# Substitutions in an 86-residue minibinder against a Sesamum zinc-binding domain

The target surface covered by the binder is a mostly nonpolar patch of helices, edged by basic residues and joined by polar loops. It belongs to a reverse transcriptase zinc-binding domain-containing protein from Sesamum, and the sequence shown may be one domain of it. The structures and the binding outcomes below all come from computation; none has been measured.

Target sequence: MGTRWGSLLFLLCLQYFPTTRPQSRLVFTTCGCLFRIPRHCFILWLAILGKLSTLDKPWPAHLGNECVLCSDGQQETHEHLFFICSYSRRCVASIRQKVRFPWPYQDWQRGILWASANWRGTHVVCSAYKALLASLTYHIWQERNRRRFQGIDRPSSTVGSLAVEEVRQRIVSVNLGPSVTTRGLYRLWRIPWPVEGDAD
Starting binder sequence: MESLEEYLDRLADLMYELFSSESASSEVIEEIFRVVDELEREGLVDSDDLEFFLADLVTEVQNSGEATEEFFRRRFEEFFKEVESQ

This is the structural model for those sequences.
Amino acid sequence: MGTRWGSLLFLLCLQYFPTTRPQSRLVFTTCGCLFRIPRHCFILWLAILGKLSTLDKPWPAHLGNECVLCSDGQQETHEHLFFICSYSRRCVASIRQKVRFPWPYQDWQRGILWASANWRGTHVVCSAYKALLASLTYHIWQERNRRRFQGIDRPSSTVGSLAVEEVRQRIVSVNLGPSVTTRGLYRLWRIPWPVEGDAD
Amino acid sequence: MESLEEYLDRLADLMYELFSSESASSEVIEEIFRVVDELEREGLVDSDDLEFFLADLVTEVQNSGEATEEFFRRRFEEFFKEVESQ
């Protein structure tokens, strides 16, 4: 694969995400961006493939198939969890308020196509939003598992804050060089701008 | 040309690295995707079975917090035996 992100990214423009290819533009550009968190990327990949073990699947056997994140009586599906569920919508709303997260209020498949088209290239703001999508997907699935298997729940504001904070910490750890673009990113994510001599 | 067992052993190592460190390199996830692609291309395992198995592993790790090398090796050995018994 010569230009891994270029060749495979075209596959994300399909109307739906066929299961024959694990490569999707959004996943691969998220995996290759400066702010990647690999385990988040892995779970985003499974979510885009529709392979997470949601309760709408015939395996494993279930007593019921209702979403454990909301009280609306909705069936647990990828489309519901990401991000139509009233709980997940509140997570997105919290994140939107914190870092102006531009995720559209559409179903999962259309949202992924939108992100593929609008978060192109290596621009640091786009890279941060790709990392945030992966982080939110990871933490929503984690909260679903905590509720289902441990009986422990957290409010949507906590899950939203965890997703934002992990990405913020990753941005800091990369230690970007000074630039107008870097300053804009730091302001958006409320990261203190380093003083002279701190910008290695 | 690697065997199914060799690919699964490599995936077990990669999955362990992925979940054992918060600072796992981006090369880990890229290598996971490459191995999955190769397994699919060679037809050594049903890609749906592999992908669902990987999803079950994620659920187990997130539920129990268990992410030891022994855990991943055991689970991949079980999967290998399951595939070979078909």
């Amino acid at each position: 694969m010569g230009t891994r992100w270029g060749s495979l990214l075209f596959l994300l423009c399909l109307q739906y995400f066929p299961t024959t290819r694990p490569q999707s533009r959004l996943v691969f550009t998220t995996c290759g961006c400066l702010f990647r968190i690999p385990r988040h990327c892995f779970i985003l990949w499974l979510a885009i493939l529709g392979k997470l073990s949601t309760l709408d699947k015939p395996w494993p056997a279930h007593l019921g198939n209702e979403c454990v994140l909301c009280s609306d009586g909705q069936q647990e599906t990828h489309e519901h969890l990401f991000f139509i569920c009233s709980y997940s919508r509140r997570c997105v709303a919290s994140i939107r308020q914190k870092v102006r997260f531009p995720w559209p209020y559409q179903d999962w498949q259309r949202g992924i196509l939108w992100a593929s088209a609008n978060w192109r290239g290596t621009h640091v703001v786009c890279s941060a939003y790709k990392a945030l999508l992966a982080s939110l997907t990871y933490h929503i699935w984690q909260e679903r598992n905590r509720r289902r298997f441990q009986g422990i729940d957290r409010p949507s504001s906590t899950v939203g804050s965890l997703a934002v904070e992990e990405v913020r910490q990753r941005i800091v750890s990369v230690n970007l060089g000074p630039s107008v673009t870097t300053r804009g990113l730091y302001r958006l994510w409320r990261i203190p701008w380093p003083v002279e001599g701190d910008a290695d | 040309m690697e065997s199914l067992e060799e690919y699964l052993d490599r995936l077990a190592d990669l999955m362990y690295e992925l979940f054992s460190s918060e600072s796992a390199s981006s090369e880990v996830i890229e290598e996971i995707f490459r191995v999955v692609d190769e397994l699919e291309r060679e037809g050594l395992v049903d890609s749906d079975d592999l992908e669902f198995f990987l999803a079950d592993l994620v659920t187990e790790v997130q539920n129990s917090g268990e992410a030891t090398e022994e855990f991943f090796r055991r689970r991949f050995e079980e999967f290998f035996k399951e595939v070979e018994s078909q």

The patch centers on target F42 and W45, with C31, P38, I43 and L49 around them. Target R36, R39, K51, K57 and R144 supply positive charge near its edges. The starting binder meets this surface with three helices. Each trial alters the parent sequence, meaning the best design so far, and is compared with it.

Trial 1. Variant L18E + Q62F, scored against the target: a large predicted loss in affinity. In the parent sequence, L18 on helix 1 lies against target P38, R39 and F42, while Q62 on helix 3 touches target Q142 and hydrogen-bonds to N145. With both changes, the model finds no placement it trusts. Glutamate's charge probably suits the nonpolar F42 poorly, but the two effects cannot be separated. The parent sequence stays.

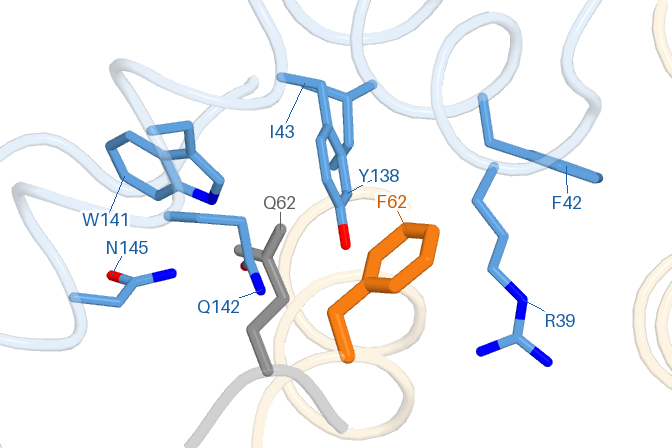
Close-up of Q62F, old side chain gray and new one orange, with target residues including W141, Q142 and N145 in blue. Here and below, any dashes link polar atoms that lie close in one sampled model; the text goes by what most predictions agree on, which may be fewer bonds.

Trial 2. Applied to this binder, I29K + D37P is predicted to be strongly detrimental to binding the target. Both residues are on helix 2. I29 rests on target P38 and F42; D37 has no lasting contact. The variant has no reliable modelled placement. Lysine puts a charge where a nonpolar side chain was, and proline tends to disrupt helices, so either may contribute. Neither change is kept.

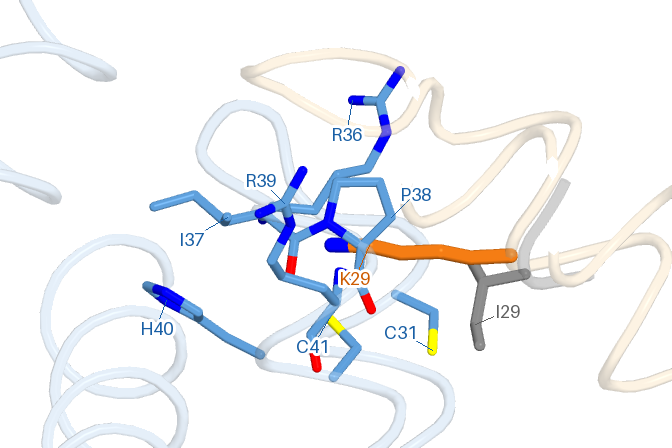
Close-up of I29K, the variant laid onto the earlier design's pose, with target P38, R39 and C41 among the residues drawn.

Trial 3. The entry for L18H + F19I + E22L lists its predicted effect on binding as strongly unfavorable. On helix 1, L18 covers target P38, R39 and F42, and F19 sits on target R39 while its backbone hydrogen-bonds to the same residue. E22, in the following loop, only grazes R39. The variant's placement is uncertain. Histidine is more polar than leucine and may fit less well beside F42, though no single change is isolated. The parent sequence is retained.

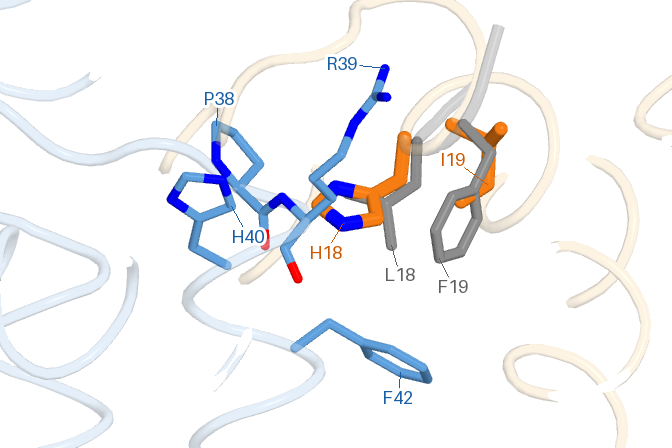
Close-up of L18H and F19I, the variant laid onto the earlier design's pose, with target P38, R39 and F42 among the residues drawn.

Trial 4. Provided F33I + D37E + D48M + F52L is present, the binder's hold on the target is predicted to loosen greatly. On helix 2, F33 fills a space beside target F28, C31 and W45, and D37 is free of steady contact. On helix 3, D48 forms a salt bridge with target K51, and F52 lies on K51, K57 and W59. The model is not confident in any replacement contacts. Methionine cannot keep the D48 salt bridge, one plausible cost among four changes. None is carried forward.

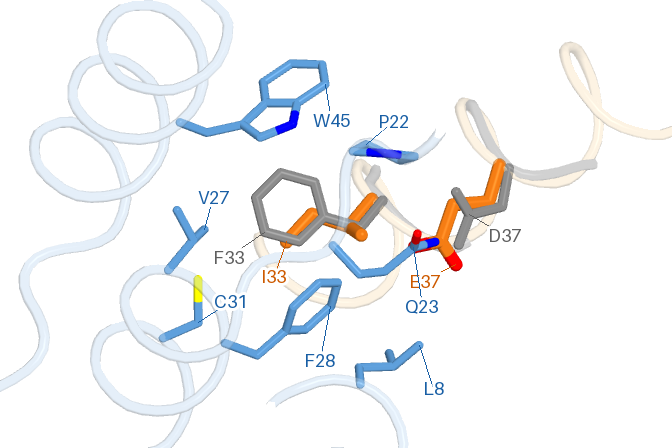
Close-up of F33I and D37E, the variant laid onto the earlier design's pose, with target F28, C31 and W45 among the residues drawn.

Trial 5. The S21N + D37K + S47I form of the binder is predicted to grip the target more tightly. The loop residue S21 gives up its backbone hydrogen bond to target R39, and N21 merely brushes that residue. K37 on helix 2 lightly touches target Y16, where D37 had no steady contact. Position 47 on helix 3 has none before or after. Elsewhere, A55 gains contact with target K51 and T59 loses F149. These contacts do not clearly explain the gain. All three substitutions enter the parent sequence.

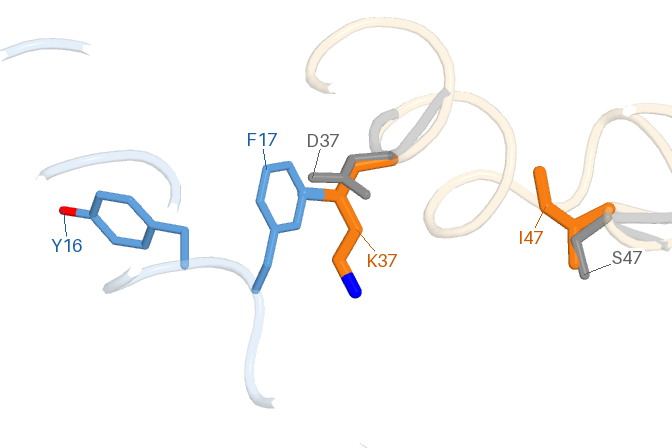
Close-up of D37K and S47I, the old binder laid onto the new pose, with target Y16 and F17 drawn.

Trial 6. If K37W + V58R + Q62Y goes ahead, the parent sequence is expected to remain by far the better binder of the target. K37 has only slight contact with target Y16. On helix 3, V58 nestles against target F42 and I43, while Q62 touches W141, Q142 and N145 and hydrogen-bonds to N145. The variant yields no dependable placement. Arginine brings bulk and charge to V58's nonpolar site, a likely but unisolated problem. The parent sequence is unchanged.

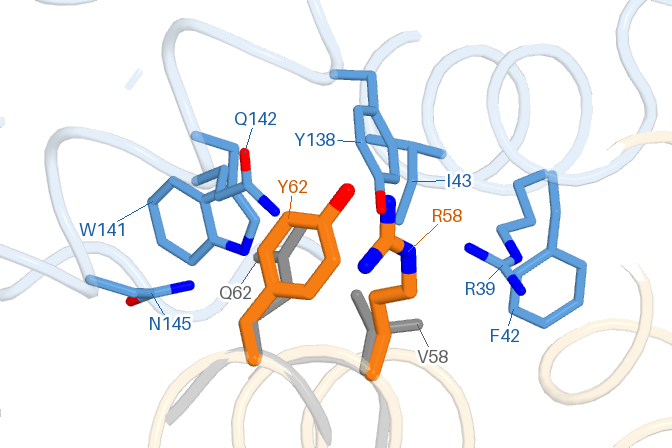
Close-up of Q62Y and V58R, the variant laid onto the earlier design's pose, with target F42, I43 and N145 among the residues drawn.

Trial 7. Variant F19G + S26Y + T59L + Q62M, scored against the target: a large predicted loss in affinity. F19 on helix 1 covers target R39 and F42, and its backbone hydrogen-bonds to R39. S26 on helix 2 hydrogen-bonds to target R36. On helix 3, T59 lightly touches W141, N145 and F149, and Q62 bonds to N145. The model cannot place the variant with confidence. Glycine removes the whole aromatic side chain at position 19, which may matter, but four changes arrive together. All are dropped.

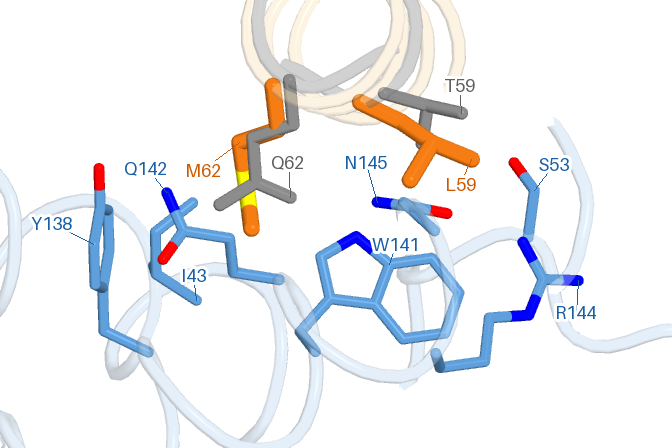
Close-up of Q62M and T59L, the variant laid onto the earlier design's pose, with target W141, R144 and N145 among the residues drawn.

Trial 8. Applied to this binder, L18E + Q62R is predicted to be strongly detrimental to binding the target. L18 still covers target P38, R39 and F42, now with a backbone hydrogen bond to R39; Q62 retains its bond to N145. No trustworthy placement emerges for the variant. As in trial 1, a charged residue replaces leucine beside F42, a probable mismatch, although Q62R is also present. The parent sequence stands.

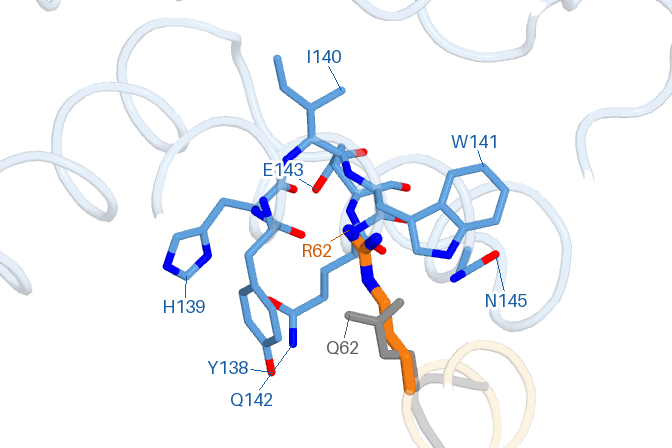
Close-up of Q62R, the variant laid onto the earlier design's pose, with target W141, Q142 and N145 among the residues drawn.

Trial 9. The entry for F19E + N21Q + E30P + Q62K lists its predicted effect on binding as strongly unfavorable. F19 contacts target R39 and F42, N21 brushes R39, E30 on helix 2 skims G6 and L9, and Q62 bonds to N145. The variant's position is left unresolved. Proline at position 30 may disturb helix 2, but its share of the loss is unknown. No substitution is adopted.

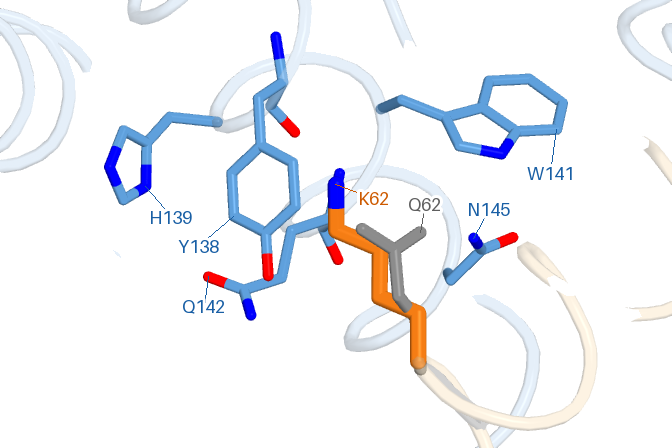
Close-up of Q62K, the variant laid onto the earlier design's pose, with target W141, Q142 and N145 among the residues drawn.

Trial 10. Provided R41E + E51I is present, the binder's hold on the target is predicted to tighten. R41 on helix 2 has no steady contact, and neither does E41. On helix 3, E51 touches target L49 and K51 and forms a salt bridge with K51; I51 instead lies against Y16, W45 and K51. Elsewhere E30 gains L8, while D48 loses its salt bridge with K51, F52 loses K57 and L54 loses W45. Nonpolar contact at position 51 may outweigh the lost charge pairing, but R41E is not tested separately. Both substitutions are carried forward.

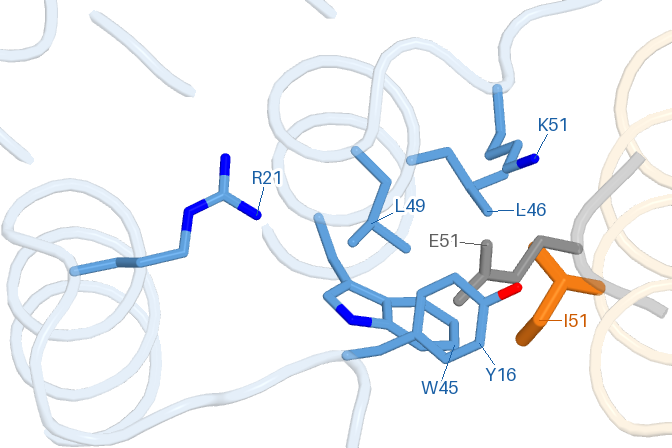
Close-up of E51I, with target Y16, W45, L49 and K51 among the residues drawn.

Trial 11. The A24R + S25T + Q62M form of the binder is predicted to grip the target far less tightly. A24 and S25, in the loop before helix 2, just touch target P38. Q62 rests on Q142 and N145 and bonds to N145. The variant has no convincing modelled placement. A24R adds a large positive side chain near a surface that already holds R36 and R39, a possible source of repulsion. The parent sequence remains as it was.

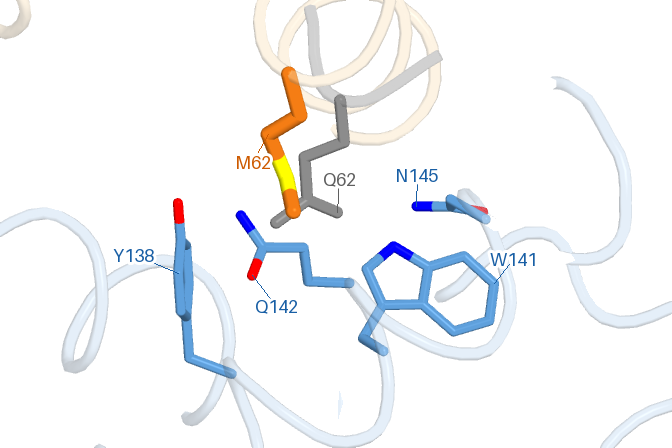
Close-up of Q62M, with target Y138, W141, Q142 and N145 drawn.

Trial 12. If I32L + D48Y goes ahead, the parent sequence is expected to remain by far the better binder of the target. I32 on helix 2 lies on target F42, and D48 on helix 3 hydrogen-bonds to Y16. The model gives no firm account of the variant's contacts. Tyrosine is much larger than aspartate and lacks its negative charge near target K51, so D48Y may be costly; I32L cannot be excluded. Both changes are set aside.

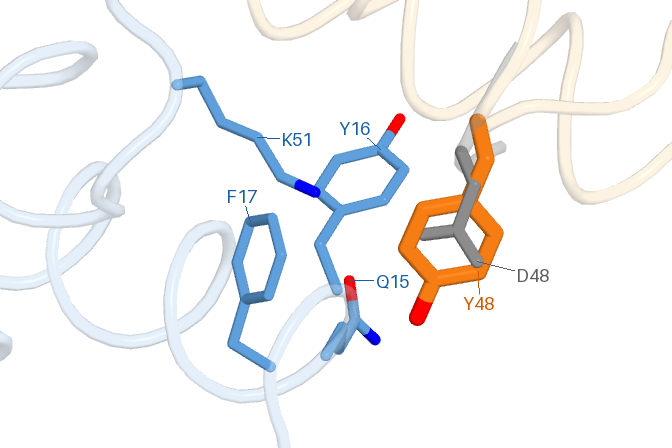
Close-up of D48Y, with target Q15, Y16, F17 and K51 drawn.

Trial 13. Variant S26D + R34D + K37F + I51M, scored against the target: a large predicted loss in affinity. Here the binder adopts a different pose. S26 leaves target R36, and D26 instead touches P38 and R39, with a salt bridge and a hydrogen bond to the backbone at R39. Position 34 trades a light touch on L11 for one on T3. K37 leaves L11 and L14, and F37 reaches F28, C31 and G32. M51 keeps W45 but exchanges Y16 and K51 for V27 and F28. A new salt bridge evidently does not rescue this arrangement, and the contacts do not single out a cause. The parent sequence is kept.

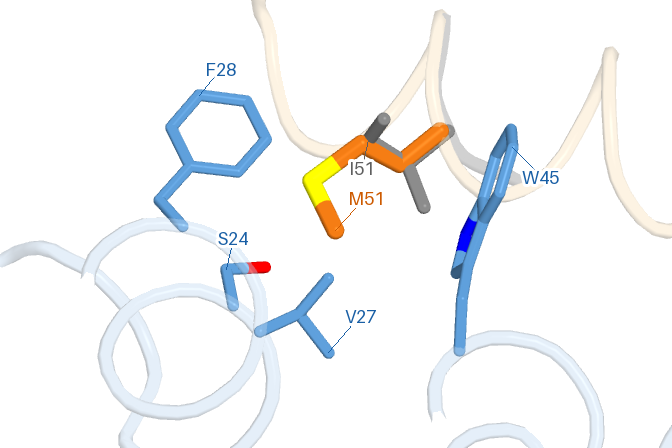
Close-up of I51M, the old binder laid onto the new pose, with target S24, V27, F28 and W45 drawn.

Trial 14. Applied to this binder, I29L + F52Q + A55G + T59E is predicted to be beneficial for binding the target. L29 keeps target P38 and F42 and adds C31. On helix 3, F52 had only grazed W59; Q52 contacts K51 and K57, hydrogen-bonding to K57 and to the backbone of K51. G55 gains a backbone hydrogen bond to S53. E59 replaces T59's light contacts with firmer ones to S53 and F149 and a salt bridge with R144. F19, E40 and D48 also gain polar links, while I32 loses F42. Glutamate's charge suits R144, though credit stays shared. All four substitutions join the parent sequence.

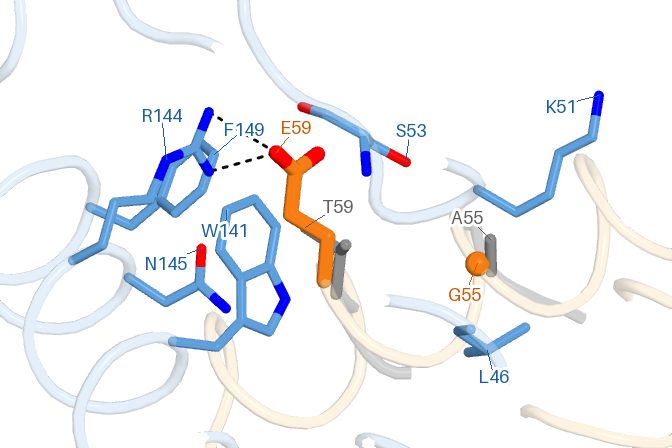
Close-up of T59E and A55G, with target K51, S53, R144 and F149 among the residues drawn.

Trial 15. The entry for L29V + E30D + E40I + Q62N lists its predicted effect on binding as strongly unfavorable. The pose shifts. V29 keeps target P38 but loses C31 and F42. Position 30 goes from light contacts with T3, R4, L8 and L11 to one with R36. E40, on helix 2, had touched L14 and Q15 and hydrogen-bonded to the backbones of Q15 and Y16; I40 has no steady contact. N62 bonds to Q142 instead of N145. D48, I51 and Q52 each lose a contact too. Isoleucine's side chain cannot form hydrogen bonds, so E40I may contribute. None of the four is retained.

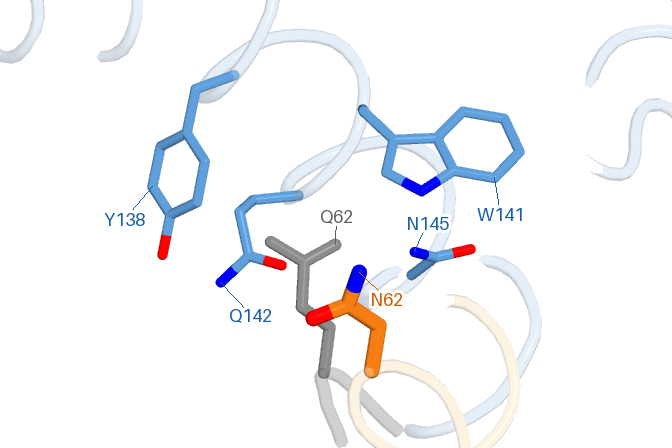
Close-up of Q62N, with target Y138, W141, Q142 and N145 drawn.

Trial 16. Provided L29V + Q62A is present, the binder's hold on the target is predicted to stay about the same. V29 again keeps only target P38. A62 still touches N145 but loses Q142 and the hydrogen bond. N63 also loses its backbone hydrogen bond to Q150, while I32 regains F42. That regained nonpolar contact may offset some losses. The Q62 hydrogen bond therefore does not look indispensable in this pairing. With no predicted gain, the parent sequence is left unchanged.

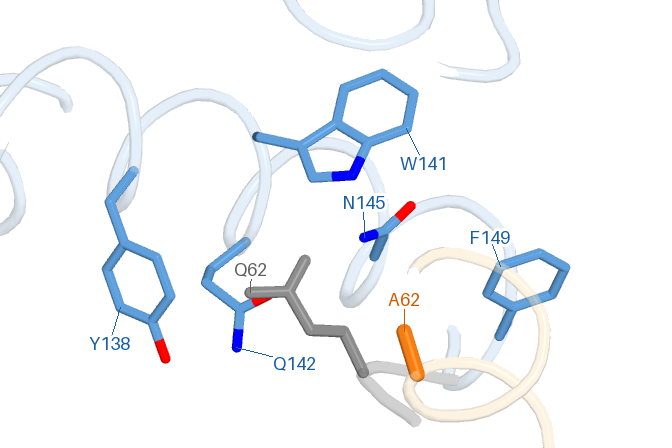
Close-up of Q62A, with target W141, Q142, N145 and F149 among the residues drawn.

Trial 17. The I47L + L54N + G55N form of the binder is predicted to grip the target far less tightly. All three positions are on helix 3. I47 now rests on target Y16, L54 on F42 and W45, and G55 makes its backbone hydrogen bond to S53. The variant cannot be placed reliably. Asparagine is a polar replacement for leucine between two aromatic residues, a likely mismatch, but the other changes may matter as well. The parent sequence is preserved.

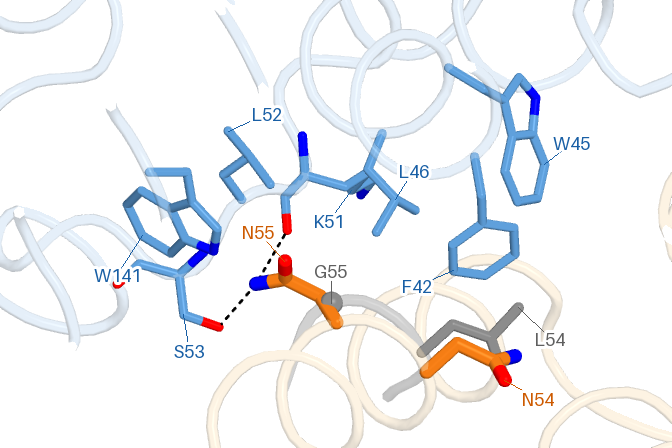
Close-up of G55N and L54N, with target F42, W45, K51 and S53 among the residues drawn.

Trial 18. If F19M + F33S goes ahead, the parent sequence is expected to remain the better binder of the target, by a plain margin. M19 keeps its contact with target R39 and the backbone hydrogen bond, but loses F42. F33 gives up L12, C31 and W45; S33 touches L9 and hydrogen-bonds to its backbone. E59 gains W141, whereas E40 loses Q15 and its bond to the Y16 backbone, and D48 loses its bond to Y16. Serine is too small and polar to replace phenylalanine's nonpolar contact, a probable part of the loss. Neither change is accepted.

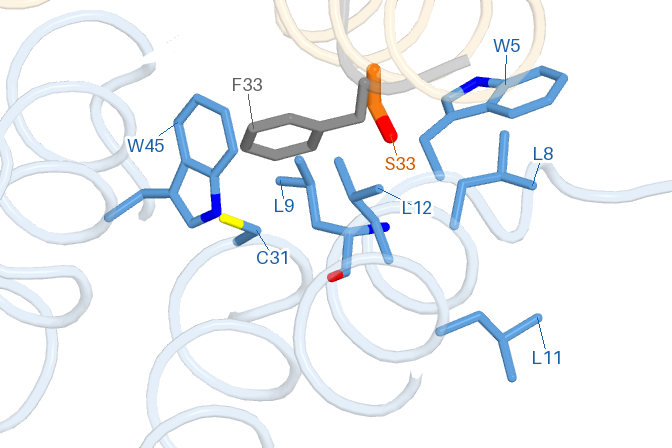
Close-up of F33S, with target L9, L12, C31 and W45 among the residues drawn.

The best design overall is the one from trial 14. It carries S21N, I29L, D37K, R41E, S47I, E51I, F52Q, A55G and T59E, and is predicted to bind far better than the starting sequence.

Final binder sequence: MESLEEYLDRLADLMYELFSNESASSEVLEEIFRVVKELEEEGLVDIDDLIQFLGDLVEEVQNSGEATEEFFRRRFEEFFKEVESQ

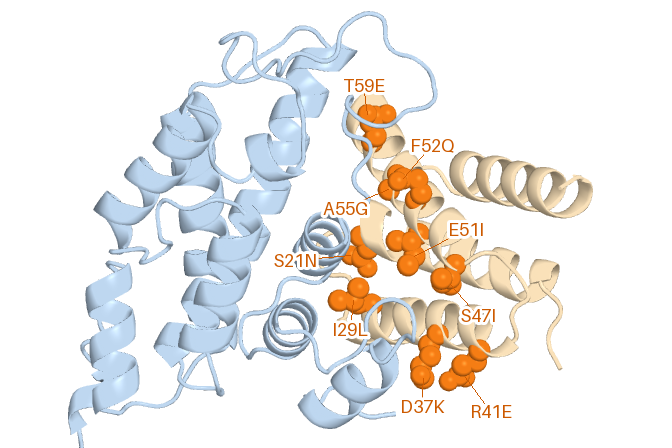
The whole final complex, target pale blue and binder pale orange, with the side chains that differ from the start as orange spheres.

What this target wants from a binder, as far as the predictions go, is a nonpolar core with well-placed polar edges. Binder L18, L29, L54 and V58 meet the patch around target F42, and the predictions favor keeping them nonpolar. Charged or polar replacements there appear only in losing combinations. At position 29, leucine features in a gain and valine in a neutral pair. Aromatic side chains are favored at F19 and F33, where every replacement tried accompanies a loss. Isoleucine at position 51 suits target Y16 and W45.

Around this core, the predictions favor polar side chains matched to their neighbors: S26 toward target R36, E40 toward the backbone near Y16, D48 toward Y16 and K51, Q52 toward K51 and K57, and E59 toward R144. G55 and D56 meet target S53. Position 62 calls for more caution. Glutamine bonds to target N145, yet alanine is tolerated alongside L29V, while phenylalanine, tyrosine, methionine, arginine and lysine occur only in large losses. Avoiding bulk there is reasonable but unproven.

The features to avoid are charge against the F42 patch, proline within helix 2, and loss of the acidic side chain at position 48. Because every trial combines substitutions, these remain preferences for testing one at a time.